User: A histidine on a strand of dTTP/UTP pyrophosphatase from Eubacteriales meets both a strand and a helix of a 66-residue minibinder. How does the rest of the binder sit around it?

The target is: MGQIILASASPRRKELLEQIGLEFEICPAKGEEVISKSAPEEVVMELSEQKATEVAAMVKTYESGHGELMTPQDILVIGADTVVACDDTILGKPKDEADAKRMLTLLSGRKHAVYTGVTFVFLDKNGRAGAHTFYEKTEVTMKPLSEPEIDRYVATGEPMDKAGAYGIQGKCAIYIEGIEGDYNNVVGLPVARIYKELQKLGIDPYLW

The starting binder is: MSELERVVEEARVAGLKVRVYKSEETGNLILEIKGRHAFSHPEYPNNDEGRKDIISFLRAMIEAER

Computed backbone of the complex, before any changes:
């Protein structure tokens, strides 16, 4: 009897894990994000590791809150972080609608990349423990957007909780010319790559 | 000469940065490995099963690096 924990409050990541039929609990990381890297792939790997490590520590604390826990069980914490990068400039969530407009203007008619870093922190019942961190990159091409189109999309409110001020699953879908890579990575979690990386570790998440 | 040592060398030839050493705190085997798109530092029991698990993981990482 193992436990999978998603270290993220993202509804999109929750939905993606539900879609592939995994059973898991949600325990979001609450600590400050400390960024010491600048390359997009390094930033997302660093932040995913921070989130997974924080949550793994919280899980151990709760289970051992009265001295010790150590029922033999498999524990897998999945941390993730996603950024949008255009010309190596990282775009986070917009601060306000003016910032959302700025970001969409920058992305308009151009190719950009979406990076998601993922970290597993695990302990299995055979005594193996550790962390495994990787990233997935997907390239996205956005059609040229007119100023009224940008204003209309921003007015929906959809940009405000999304890196790069857009969500590929939502009302911005009509502006996406195409992608090169994993679509789910752009949504928020590269579940196909996650499965592949778990296979490398000998972990079957459906038998956890 | 051991299978583990041979697979570690195969990983290095494939371009992976690999170290395997014993933890002084736990006695477990620590694998540190870095490739182009992933890095990992798992810990394994210092026994035959742990060495088999290291070998299996290394082979998977070699395949992915190719």
């Amino acid at each position: 009897m193992g436990q999978i924990i998603l270290a993220s409050a993202s509804p999109r990541r929750k939905e993606l894990l539900e879609q592939i039929g995994l059973e898991f609990e949600i325990c979001p990381a609450k600590g400050e994000e400390v960024i010491s890297k600048s390359a997009p792939e390094e930033v997302v790997m660093e932040l995913s590791e921070q989130k997974a490590t924080e949550v793994a520590a919280m899980v151990k604390t709760y289970e051992s809150g009265h001295g010790e826990l150590m029922t033999p069980q498999d524990i897998l914490v999945i941390g993730a972080d996603t950024v949008v990068a255009c010309d190596d400039t990282i775009l986070g969530k917009p601060k306000d609608e003016a910032d959302a407009k700025r970001m969409l203007t920058l992305l308009s008619g151009r190719k950009h990349a979406v990076y998601t870093g993922v970290t597993f922190v695990f302990l299995d019942k055979n005594g193996r423990a550790g962390a495994h961190t990787f990233y997935e990159k997907t390239e996205v091409t956005m059609k040229p957007l007119s100023e009224p189109e940008i204003d209309r999309y921003v007015a929906t409110g959809e940009p405000m909780d999304k890196a790069g001020a857009y969500g590929i699953q939502g009302k911005c879908a009509i502006y996406i010319e195409g992608i090169e890579g994993d679509y789910n990575n752009v949504v928020g979690l590269p579940v196909a790559r996650i499965y592949k990386e778990l296979q490398k570790l000998g972990i079957d998440p459906y038998l956890w | 000469m051991s299978e583990l040592e041979r697979v570690v060398e195969e990983a290095r030839v494939a371009g992976l940065k690999v170290r395997v050493y014993k933890s002084e705190e736990t006695g477990n085997l620590i694998l540190e490995i870095k490739g182009r798109h992933a890095f990992s530092h798992p810990e394994y029991p210092n026994n035959d099963e742990g060495r088999k698990d290291i070998i299996s993981f290394l082979r998977a990482m070699i395949e992915a690096e190719r």

Expert: All structures and binding effects here are computed, and only experiments could confirm them. That histidine is target H132. The binder's third strand runs alongside it, and binder H37, F39, H41 and E43 form backbone hydrogen bonds with target Y135, T133, A131 and A129, respectively. The binder's second helix rests against target H132, K200 and L201. Each mutant is built on and compared with the current lead, initially this starting binder.

User: What does the mutation A38L do?

Expert: It is predicted to destabilize the complex severely. Binder A38, in the third strand, lies against target F134, and with leucine there is no reliable bound arrangement. The space probably fits only a small side chain.

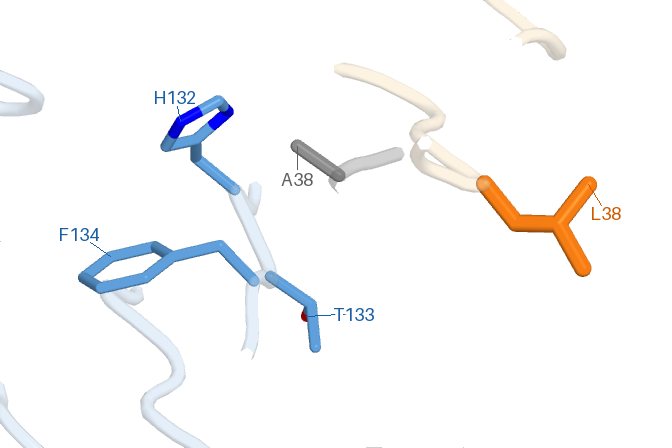
A38L overlaid on the starting pose, with the old side chain gray, the new one orange, and target H132, T133 and F134 blue. Throughout, dashed lines are the polar contacts of just the one model drawn; the description keeps to bonds found in a majority of the models.

User: And P45N?

Expert: Computed binding goes down. The proline, in the loop after that strand, sits against target G127, whereas asparagine only grazes N126 and G127. The rigid ring may help hold this contact.

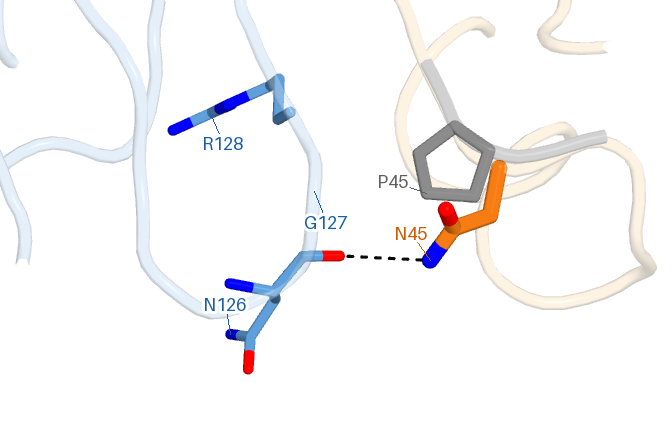
P45N beside target N126, G127 and R128.

User: How does S40H fare?

Expert: This mutant is far less likely to bind, by the model. From mid-strand, binder S40 touches target H132 and hydrogen-bonds to it and to the A131 backbone. Histidine yields no dependable complex, perhaps because its ring crowds the paired strands.

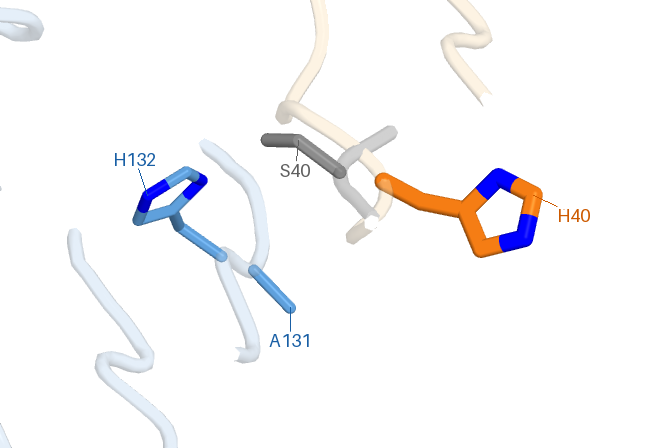
S40H overlaid on the starting pose, near target A131 and H132.

User: What about H41V, next door?

Expert: Predicted affinity is much lower. Binder H41 pairs with target A131 through its backbone, and the valine mutant cannot be placed with confidence. Valine has the same backbone groups, so that bond alone does not explain the loss.

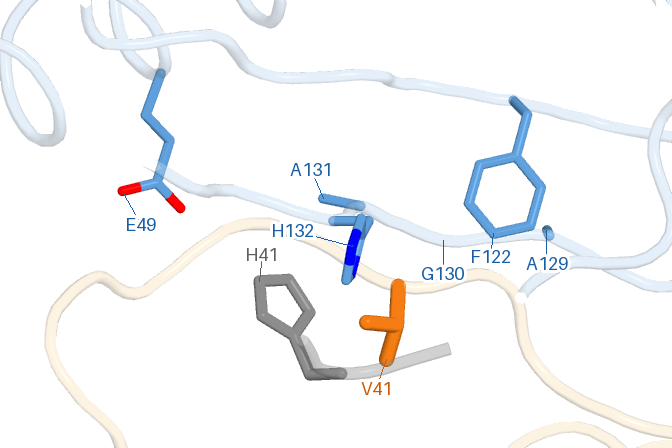
H41V overlaid on the starting pose, with target E49, F122 and A129 through H132.

User: What happens with Y44D?

Expert: Computed binding drops sharply. Binder Y44, at the strand's end, leans on target R128, while aspartate leaves the binding mode uncertain. Although an acid could pair with arginine, the broad aromatic surface seems to matter more.

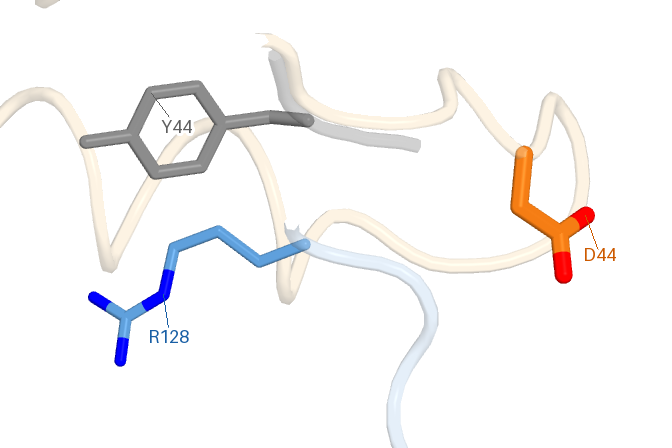
Y44D overlaid on the starting pose, beside target R128.

User: And F57A, in the second helix?

Expert: It is predicted to destabilize the complex greatly. Binder F57 spans target H132, K200 and L201, and no convincing placement remains with alanine. A methyl group presumably cannot cover that patch.

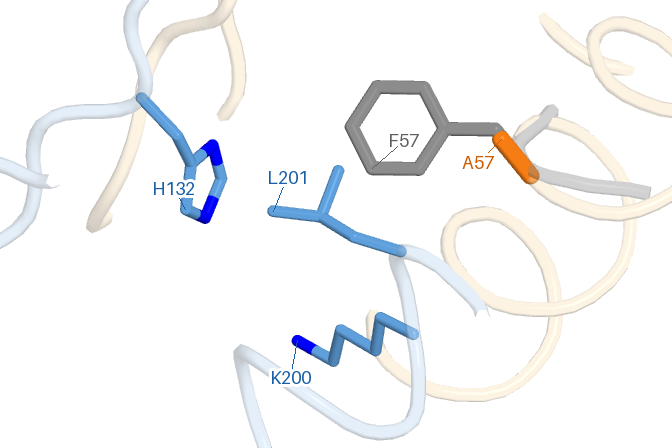
F57A facing target H132, K200 and L201.

User: Back on the strand, what does F39R do?

Expert: Computed binding goes up substantially, and this mutant becomes the current lead. Phenylalanine lies against target M45, E49 and T133. Arginine keeps the M45 contact and the backbone bond to T133, and forms a salt bridge with E49. Its hydrocarbon stem and positive tip likely suit a site where methionine neighbours an acid.

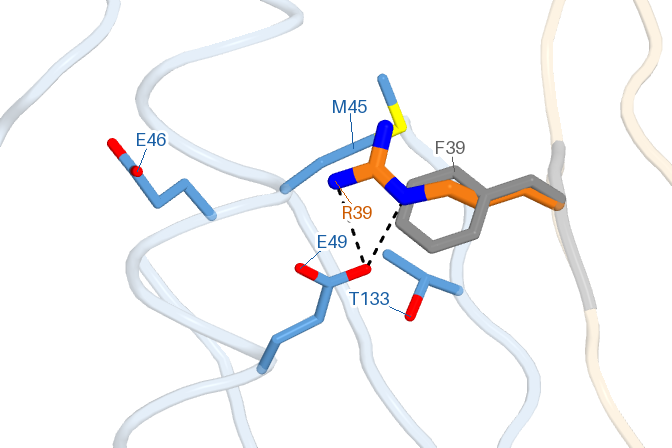
F39R among target M45, E46, E49 and T133.

User: How about H37T?

Expert: Predicted affinity is higher, so H37T joins F39R in the current lead. In the loop before the strand, threonine keeps the backbone bond and packing with target Y135. It trades histidine's additional hydrogen bond to Y135 for one to target R193, which may anchor this end better.

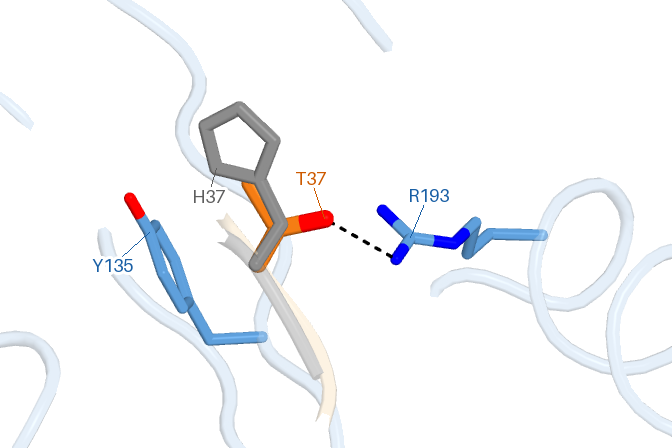
H37T with target Y135 and R193.

User: What does E43I change?

Expert: Computed binding is about the same, and the mutation is not kept. Both side chains leave the strand's backbone bond to target A129 intact, suggesting that the charge contributes little.

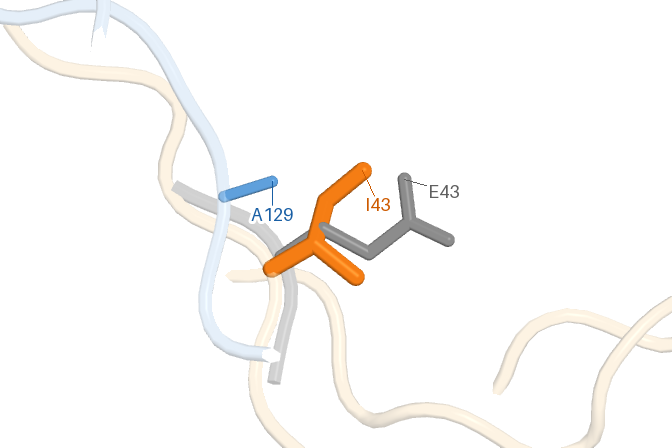
E43I beside target A129.

User: And S40Q?

Expert: The model makes binding far less likely. Serine hydrogen-bonds to target A131 and H132, but glutamine gives no trustworthy complex. Glutamine and histidine can both form hydrogen bonds, so their size is the likelier problem.

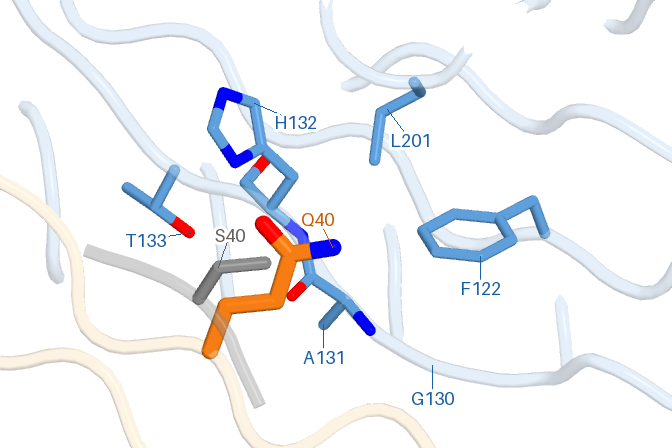
S40Q overlaid on the current lead's pose, with target F122, G130 through T133, and L201.

User: What is the effect of A60W?

Expert: It is predicted to destabilize the complex. On the second helix, alanine touches target K200, and tryptophan reaches Q199 as well, but binder P42 loses contact with target F122. The bulky ring may shift how the binder sits.

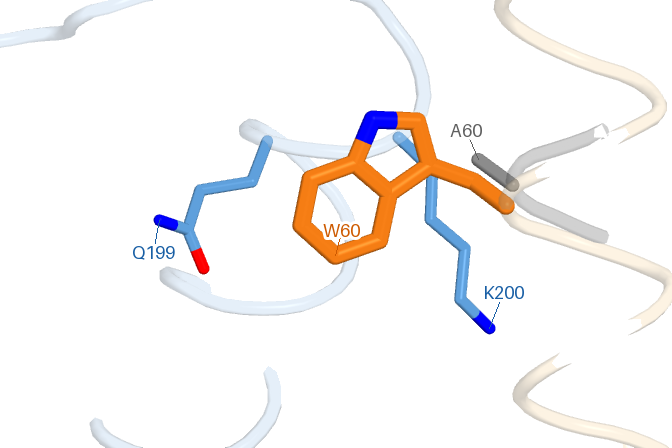
A60W near target Q199 and K200.

User: How does E43T compare?

Expert: Predicted affinity is essentially unchanged, so E43 stays. Threonine keeps the backbone pairing with target A129 and adds another hydrogen bond to that residue's backbone. The extra bond may merely replace one with water.

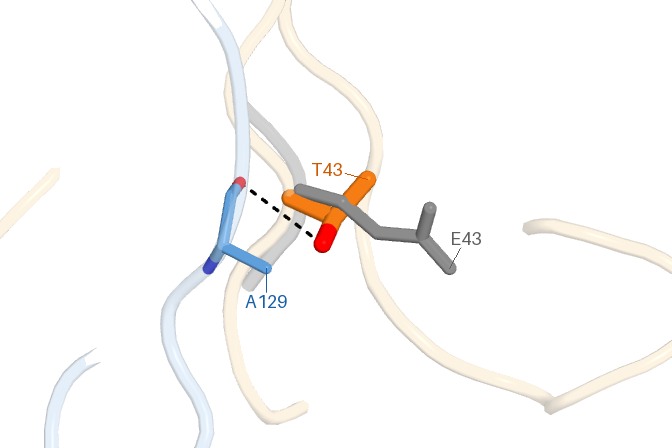
E43T next to target A129.

User: What about R36F?

Expert: Computed binding goes down. In this binder loop, arginine and phenylalanine both only brush target Y135, so the contacts do not explain the decline.

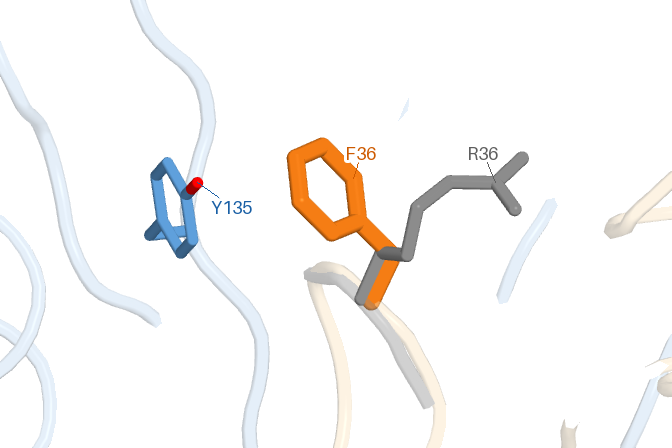
R36F near target Y135.

User: And P42L?

Expert: This mutant is more likely to bind, by the model, and P42L is carried into the current lead. Leucine keeps proline's contact with target F122 and adds G130. It probably fills this hydrophobic spot better, and leucine generally suits a strand better than proline. The gain comes despite binder S40 losing its bond to target A131 and its packing against H132, and binder H41 losing its packing against A131.

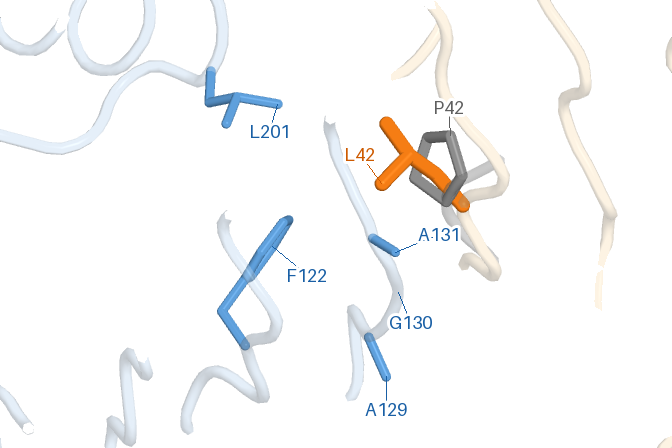
P42L with target F122, A129, G130, A131 and L201.

User: What does R36V do?

Expert: Computed binding holds roughly steady, and the current lead keeps R36. Valine, like arginine, hardly reaches target Y135, consistent with a position on the interface's fringe.

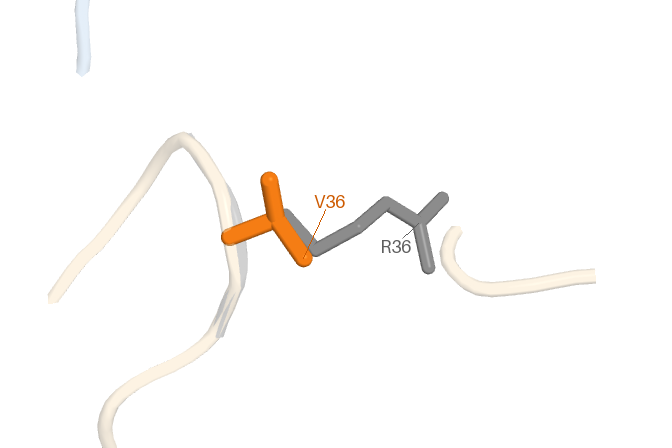
R36V, with no target residue close enough to be drawn.

User: How does F57I fare?

Expert: Predicted affinity is lower. Of phenylalanine's target partners, isoleucine retains L201 but loses H132 and K200. New contacts from binder L42 to target L201 and binder A64 to target K200 do not compensate. As with alanine, the missing reach of the ring is a plausible cause.

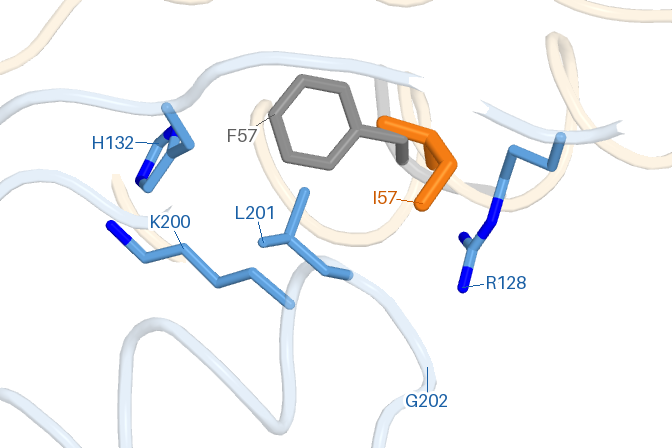
F57I with target R128, H132, K200, L201 and G202.

User: And R39K?

Expert: The model finds it about equally likely to bind, so R39 stays. In the current lead, arginine forms salt bridges with target E42 and E49. Lysine bridges only to E49, keeps the M45 contact and T133 backbone bond, and also rests against T133. A long positive side chain reaching E49 appears sufficient.

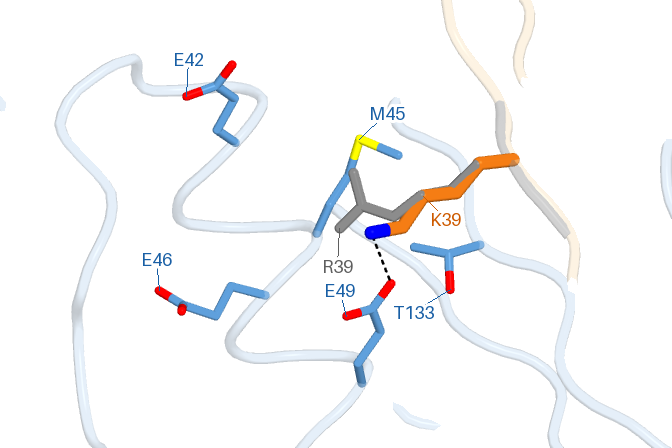
R39K among target E42, M45, E46, E49 and T133.

User: Which design ranks highest, and what does this target want?

Expert: The best carries H37T, F39R and P42L, and its predicted affinity is far higher than the starting binder's.

Its sequence is: MSELERVVEEARVAGLKVRVYKSEETGNLILEIKGRTARSHLEYPNNDEGRKDIISFLRAMIEAER

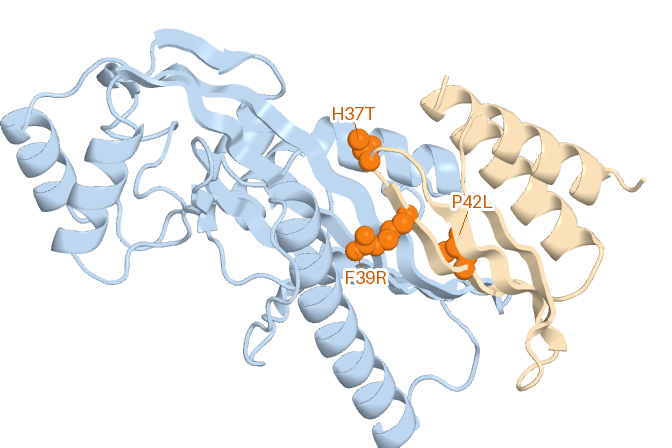
The final complex, with the target pale blue, the binder pale orange, and side chains that differ from the start as orange spheres.

The predictions favor a binder strand paired backbone to backbone with target A129 through Y135. Along it, they prefer threonine at binder position 37 near target R193, arginine or lysine at 39 for target E49, and leucine at 42 against target F122. They also favor keeping binder H41 and P45, with aromatic rings at 44 against target R128 and at 57 across target H132, K200 and L201.

They disfavor enlarging binder A38, S40 or A60, or shrinking F57. Binder position 43 tolerates isoleucine or threonine without benefit, while position 36 accepts valine but loses computed binding with phenylalanine.